Engineer: This site on the sensor kinase/phosphatase LuxN from Alcaligenaceae mixes exposed hydrophobic side chains with acidic ones, so a binder has to cover greasy surface while accommodating nearby charge.

The target is: MNEVRAMRVLLVDDNEMGSELLAEFLALSNLETRCAATGAEALELVNTFAPDAVLLDILLPDMDGYELAKRLRERANPPRIYALSGLARHERRDAINGIFTGWIEKPADPDALLAILHEAN

The starting 78-residue minibinder is: MITVTATVTKDEDGVYHLDIRAEDDDGNVLAEGILSMKGKRLTRKRFRRKRNPEAARAMLAEILKVYYEVVEEEEEQQ

Folding the sequences together gives this model.
């Protein structure tokens, strides 16, 4: 008998409408989801929501998404961190070595996103 | 089996109109989403779900794919 708690996912993206649509999709797929529109909101939510995974847009209105990811990674029990970006892989900064668990290019296939989140490596 | 059909048009004002339907093998509409959007902003949204989570998920998956494609196109035209 398997007892499974819902994976907790934090979405960090200033595109509120896109985040709401994605959050609805994830919720129907048995994931518990919260949204933050800014890096500052994300840092507050991490303390109370304690996500297993964070999906963050590199382009945030209040801080560099790479800086947010670095701060999240430095926590005692860091979440898995995935970048959601329209940036091509070759345009990425060298400073992202080891910061992200994975990189997902927009437009993301929602089913592929679920598969990546469930890999848990 | 659930079949998802998306109809996407762009009007002269640059507004995208999306009609996404999830239907069963008998042609019953199990879920439908009607959206209008410009750039990242939804200007109109109406979802109907008929007690079928699988159909609702399939519809939302297709909506997300189209939404991000539209957002990407708008950003590339900047």
């Amino acid at each position: 008998m398997n007892e499974v708690r819902a994976m907790r996912v934090l979405l960090v993206d200033d595109n509120e409408m896109g985040s709401e649509l994605l959050a609805e999709f994830l919720a129907l797929s048995n994931l518990e989801t919260r949204c933050a529109a800014t890096g500052a909101e994300a840092l507050e939510l991490v303390n109370t929501f304690a996500p297993d995974a964070v999906l963050l847009d590199i382009l945030l209105p209040d801080m560099d998404g790479y800086e947010l990811a670095k701060r999240l990674r430095e926590r005692a029990n860091p979440p898995r961190i995935y970048a959601l970006s329209g940036l091509a892989r070759h345009e990425r900064r060298d400073a992202i070595n080891g910061i992200f668990t994975g990189w997902i290019e927009k437009p993301a296939d929602p089913d592929a996103l679920l598969a990546i989140l469930h890999e848990a490596n | 089996m659930i079949t998802v059909t998306a109809t996407v048009t762009k009007d002269e004002d640059g507004v995208y109109h999306l009609d996404i339907r999830a239907e069963d093998d008998d042609g019953n509409v199990l879920a439908e989403g009607i959206l209008s959007m410009k750039g990242k902003r939804l200007t109109r949204k109406r979802f109907r779900r008929k007690r079928n989570p699988e159909a609702a998920r399939a519809m939302l998956a297709e909506i997300l794919k189209v939404y991000y494609e539209v957002v990407e196109e708008e950003e590339e035209q900047q």

How do they meet?

Analyst: Every structure and binding effect here is computed, not measured. The binder's helix lays L60, I63, L64 and Y67 across a target patch around L21 and F25. Binder strand residues L42 and F47 also touch target L21, and the binder's loop residue K40 rests on target N15.

Engineer: In what direction, if any, would the binder swap K40->R move binding?

Analyst: Upward, by prediction. Arginine keeps the contact with target N15 and adds a salt bridge to D14, which probably explains the gain. This becomes the working design.

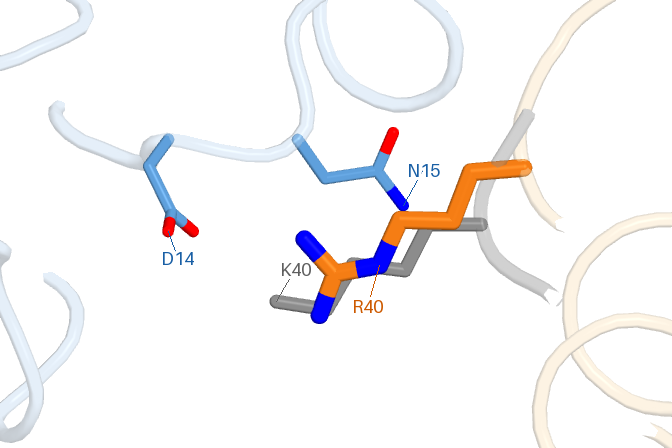
K40->R beside target D14 and N15, with the old side chain gray, the new one orange and target residues blue. Each close-up shows one of several predicted models, with close polar atoms joined by dashes; the text counts only contacts that most of the models share.

Engineer: What is the expected outcome of F47->H + R57->W?

Analyst: Probably much weaker binding, so both are dropped. Binder R57 was packing on target F25 and pairing with D111, a salt bridge tryptophan cannot make. The variant has no reliable pose, and neither swap can be blamed alone.

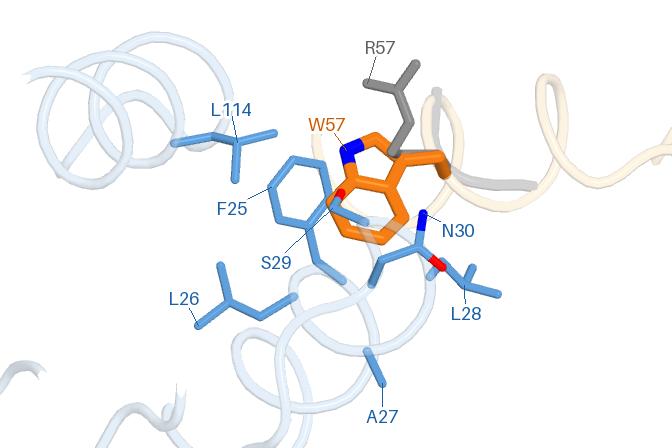
R57->W overlaid on the earlier pose, near target F25, L28 and S29.

Engineer: True or false: R57->L + I63->V would cost some binding.

Analyst: False; predicted binding holds, and the working design stays. Leucine gives up the bridge to target D111 but covers F25 and L28, while valine still touches target L21. Added packing may offset the lost charge pair.

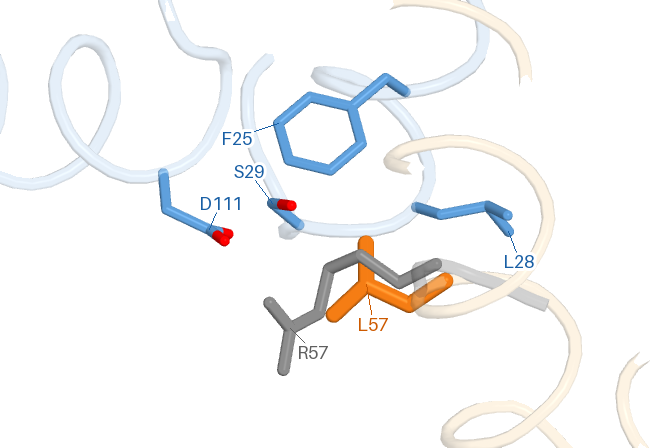
R57->L with target F25, L28, S29 and D111.

Engineer: Which way would M37->T + R40->K + I63->G move binding?

Analyst: Upward in the model, and all three carry forward. The pose shifts, with binder G63 scarcely reaching target L21. On the strands, binder T37 now meets target M17, binder L18 covers target M17 and L21, and binder L35 reaches target E20. The restored lysine bridges to target D14 and forms a backbone hydrogen bond with E16. Removing helix bulk may let the strands settle closer, though no swap is isolated.

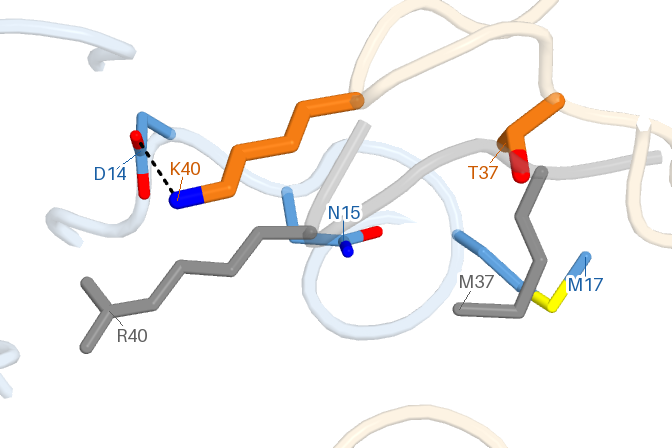
R40->K + M37->T near target D14, N15 and M17, with the old binder overlaid on the new pose.

Engineer: What should I expect from L42->S + R49->I + Y67->L?

Analyst: A large predicted loss, so none is kept. Binder Y67 was hydrogen bonding to target N15 and covering M17, G18 and L21; leucine reaches only M17. Isoleucine loses the loop's bridge to target E24, and serine loses the strand's backbone bond to target E16. Any of these could contribute.

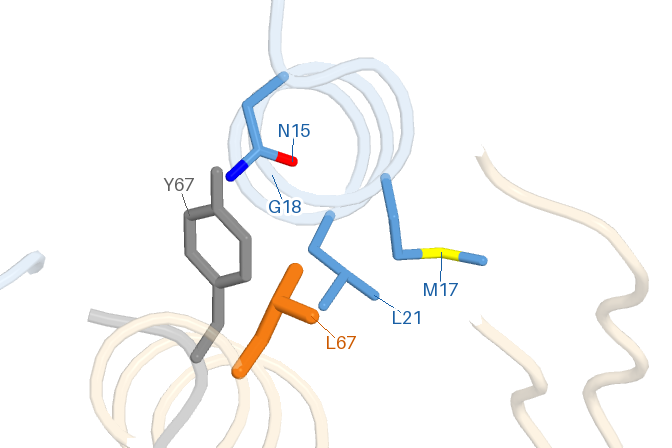
Y67->L with target N15, M17, G18 and L21.

Engineer: True or false: I20->M + L42->A would weaken binding.

Analyst: True, by prediction, and the pair is discarded. Methionine packs on target L21, which isoleucine only grazed. Alanine keeps the backbone bond to target E16 but stops packing on E16 and E20. The binder's helix also loses contacts, L64 with target F25 and Y67 with target L21.

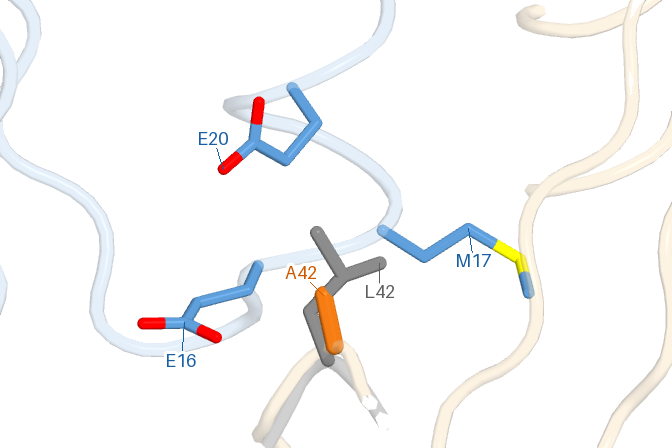
L42->A beside target E16, M17 and E20.

Engineer: Where would L35->K + T37->R + L42->S take binding?

Analyst: Sharply downward in the model, so the working design stands. Lysine adds a bridge to target E20, arginine a hydrogen bond to target N15, and serine bonds to target M17 and E20. However, binder K45 loses its own bridge to target E20. The new bonds may not repay the cost of stripping water from polar groups beside a hydrophobic patch.

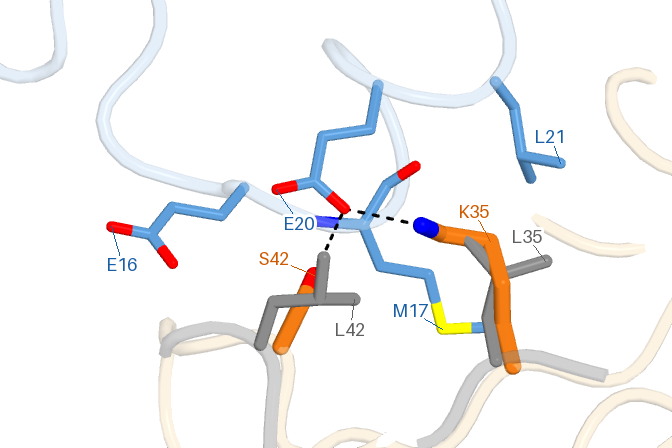
L35->K + L42->S with target E16, M17, E20 and L21.

Engineer: What is the expected outcome of L42->A + R49->I?

Analyst: Probably improved binding, and both join the working design. Alanine keeps the backbone bond and packing with target E16 while leaving E20. Isoleucine stays on target L28 without the bridge to E24. These contacts don't explain the gain. Each swap also appears in an earlier losing variant, so its partners seem to matter.

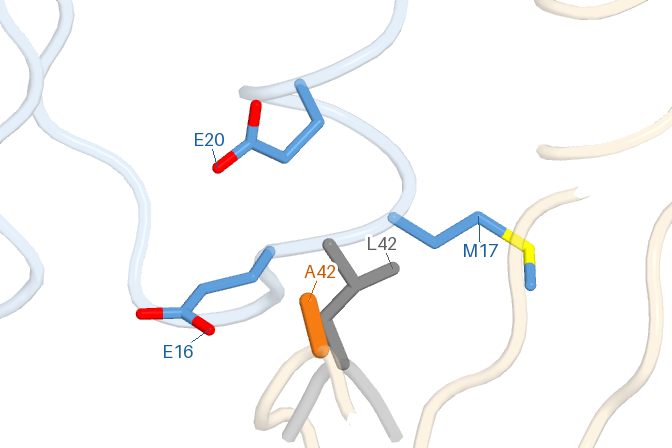
L42->A near target E16, M17 and E20.

Engineer: True or false: T37->Y + F47->H + Q78->L would cost binding.

Analyst: True; the predicted loss is large, and they are dropped. No dependable pose emerges. Binder T37 sat on target M17, binder F47 lay on target L21 and E24, and binder Q78 had no lasting contact. Both variants with histidine at 47 fare badly, hinting that phenylalanine's hydrophobic ring matters, though neither isolates it.

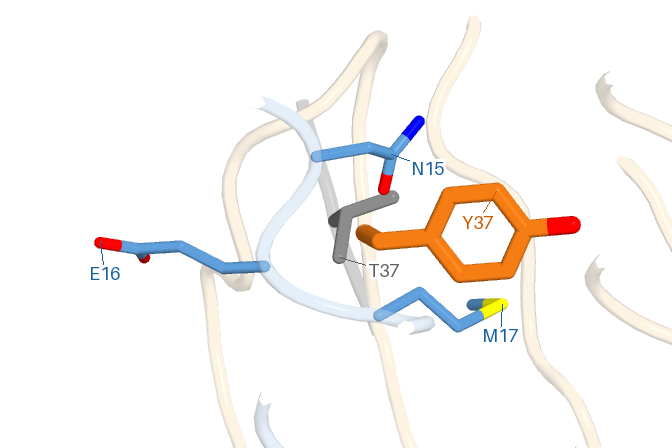
T37->Y overlaid on the earlier pose, beside target N15, E16 and M17.

Engineer: In what direction would R41->M + A56->E + L64->V move binding?

Analyst: Far downward, by prediction, so none stays. Binder R41 and A56 only brushed the target, whereas binder L64 nestled among target L21, L22 and P110. Shorter valine might underfill that spot, but without a trustworthy pose this is conjecture.

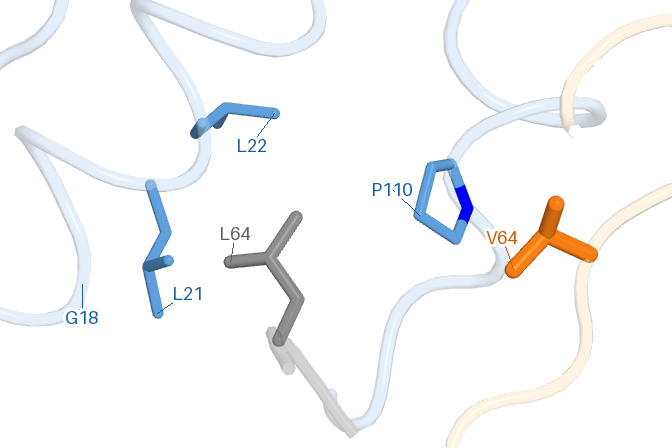
L64->V overlaid on the earlier pose, among target G18, L21, L22 and P110.

Engineer: What is the likely result of L35->F + T37->S?

Analyst: Much weaker predicted binding, and the pair is set aside. Both positions still touch target M17, and phenylalanine keeps target L21. Yet binder L18 loses both those partners, and binder K45 loses its bridge to target E20. The larger ring may disturb neighbouring packing.

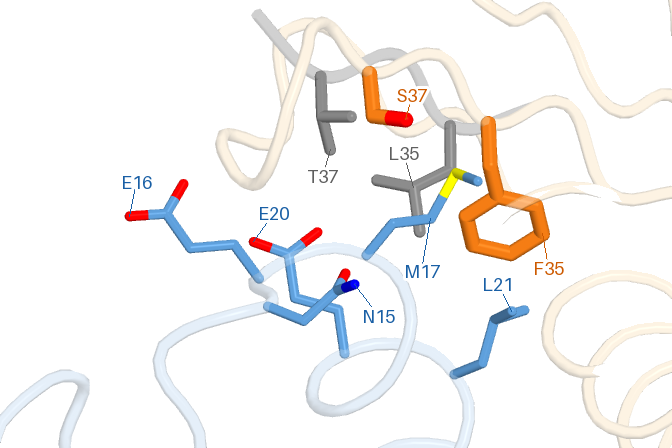
L35->F + T37->S with target M17, E20 and L21.

Engineer: True or false: K40->R + E72->D would sacrifice some binding.

Analyst: False; modelled binding is about the same, and the working design is unchanged. Arginine preserves the bridge to target D14, and aspartate preserves the helix's bridge to target K106. Unlike in the starting design, lysine already pairs with target D14, which may leave arginine nothing to add.

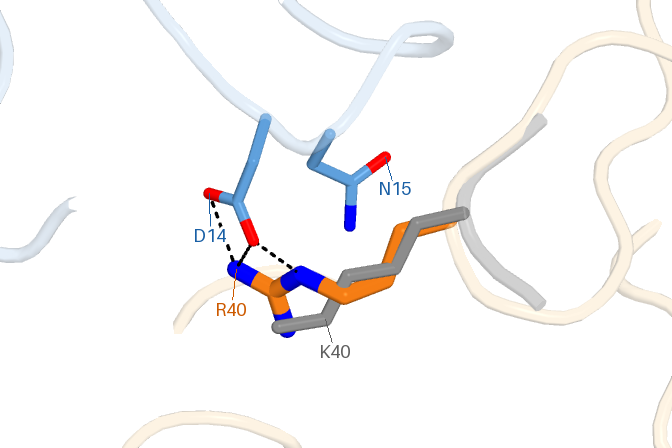
K40->R beside target D14 and N15.

Engineer: Which way, if any, would V15->T + G33->A + A56->V shift binding?

Analyst: Steeply downward in the prediction, so all are dropped. Valine packs on target L28, which alanine only skimmed, and binder positions 15 and 33 have no steady contact before or after. Elsewhere, binder L18, Y68 and E72 lose packing on target L21, A108 and K106, respectively. The local contacts don't explain this; a change within the binder's fold is possible.

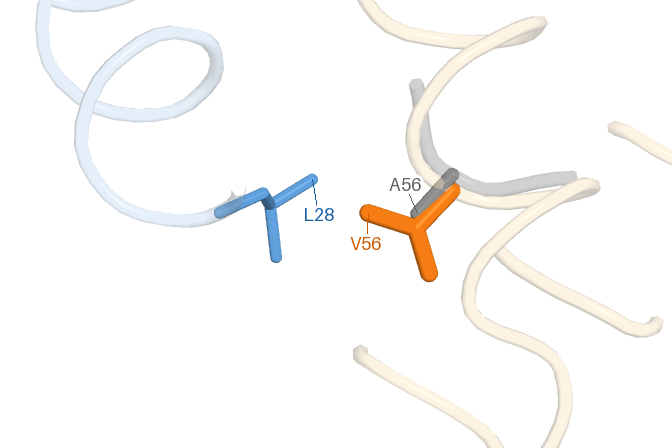
A56->V beside target L28.

Engineer: What outcome is expected for L35->N + K40->Q + Y67->A?

Analyst: Probably greatly diminished binding, so nothing carries forward. Asparagine gains a hydrogen bond to the backbone of target M17 but leaves L21. Neutral glutamine keeps the backbone bond to target E16 but loses the D14 bridge. Alanine gives up tyrosine's contacts with target N15 and G18. Their shares of the loss cannot be separated.

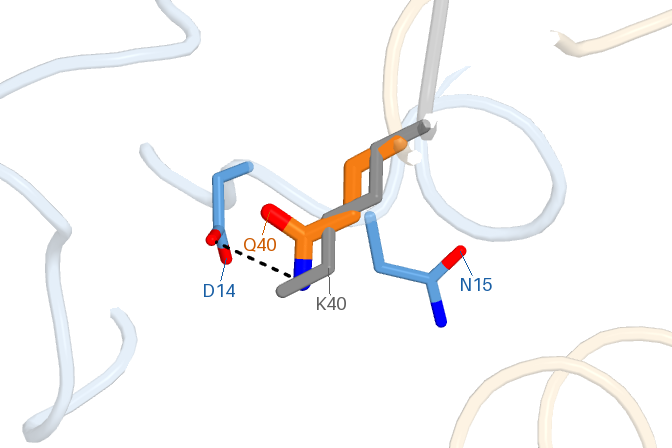
K40->Q with target D14 and N15.

Engineer: True or false: I20->V + Y67->R would reduce binding.

Analyst: True; predicted binding falls a long way, and both are rejected. Binder I20 hardly touched target L21, while binder Y67 covered target N15, M17 and G18. A flexible, charged side chain may replace that ring poorly, although the variant cannot be placed with confidence.

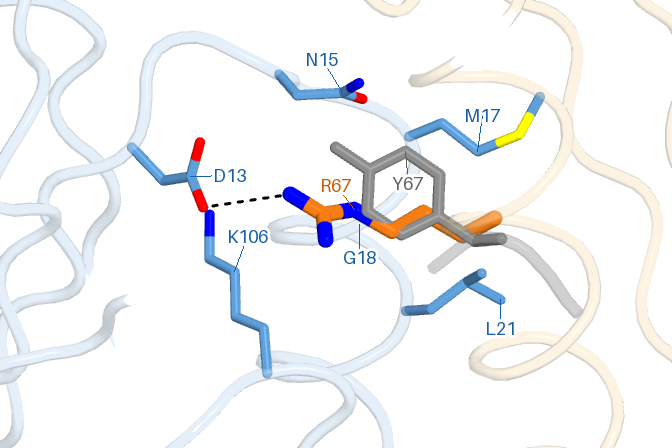
Y67->R overlaid on the earlier pose, near target N15, M17, G18 and L21.

Engineer: In what direction, if any, would K45->R move binding?

Analyst: Neither; the prediction stays about level, so lysine remains. Both side chains pack against target E20 and form a salt bridge with it, suggesting that either positive group serves at this strand position.

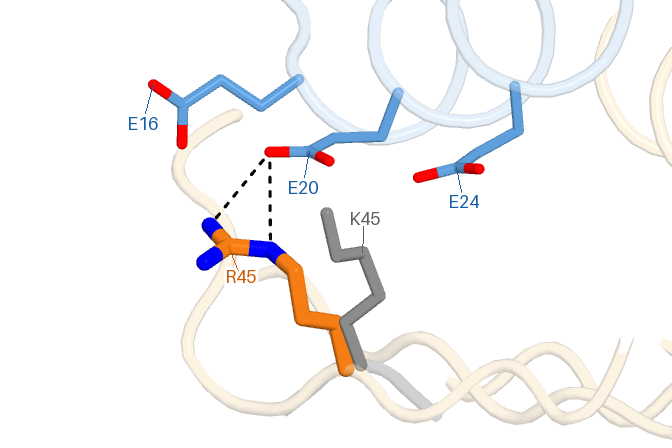
K45->R with target E16, E20 and E24.

Engineer: What should I expect from L35->Q + L64->R?

Analyst: Far weaker predicted binding, so neither is adopted. Binder L35 covered target M17 and L21, and binder L64 covered target L21, L22 and P110. Burying an amide and a charge there is plausibly costly, but there is no reliable pose to inspect.

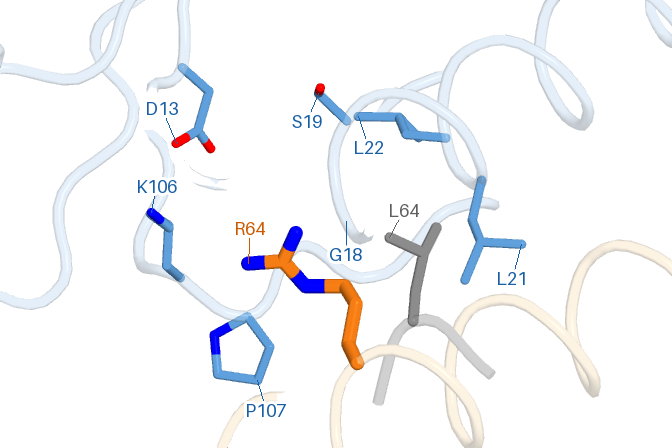
L64->R overlaid on the earlier pose, near target G18, L21, L22 and K106.

Engineer: Which design comes out best overall?

Analyst: The one carrying M37->T + L42->A + R49->I + I63->G, with lysine restored at 40. Its predicted binding is far better than the start's, and its interface is modelled confidently.

Its sequence is: MITVTATVTKDEDGVYHLDIRAEDDDGNVLAEGILSTKGKRATRKRFRIKRNPEAARAMLAEGLKVYYEVVEEEEEQQ

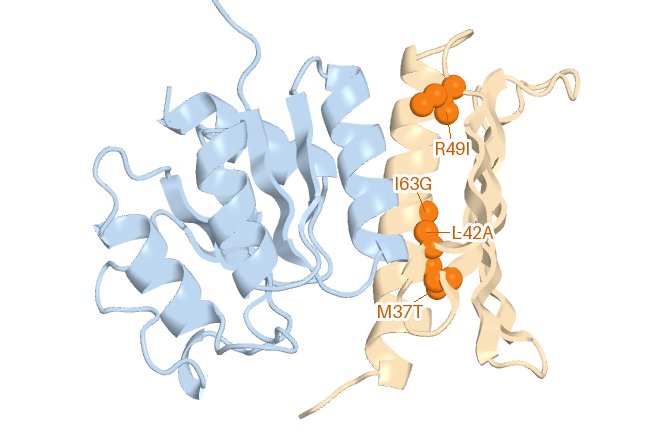
The final complex, with the target pale blue, the binder pale orange and side chains that differ from the start as orange spheres.

Engineer: So what does this target want from a binder?

Analyst: The predictions favor a hydrophobic centre. Binder L18, L35 and F47 cover the target's M17 and L21 patch, while binder I49, L60, A61 and L64 extend the cover across target L22, F25, L28 and P110. They also favor keeping binder Y67 against target N15, M17 and G18.

Around that centre they favor complementary charge: lysine or arginine at binder 40 and 45 for target D14 and E20, and an acid at binder 72 for target K106. Binder R57 pairs with target D111, though leucine is tolerated there in one combination. Small residues at binder 37, 42 and 63 suit the final pose, in which binder 40 and 42 make backbone hydrogen bonds to target E16.

The predictions disfavor variants that put polar groups at binder 35, 47 or 64, shrink L64, replace Y67, or add bulk at 35, 37 or 56. Those warnings come from combined swaps, so each is tentative, but they show that a new local contact can accompany a worse interface overall.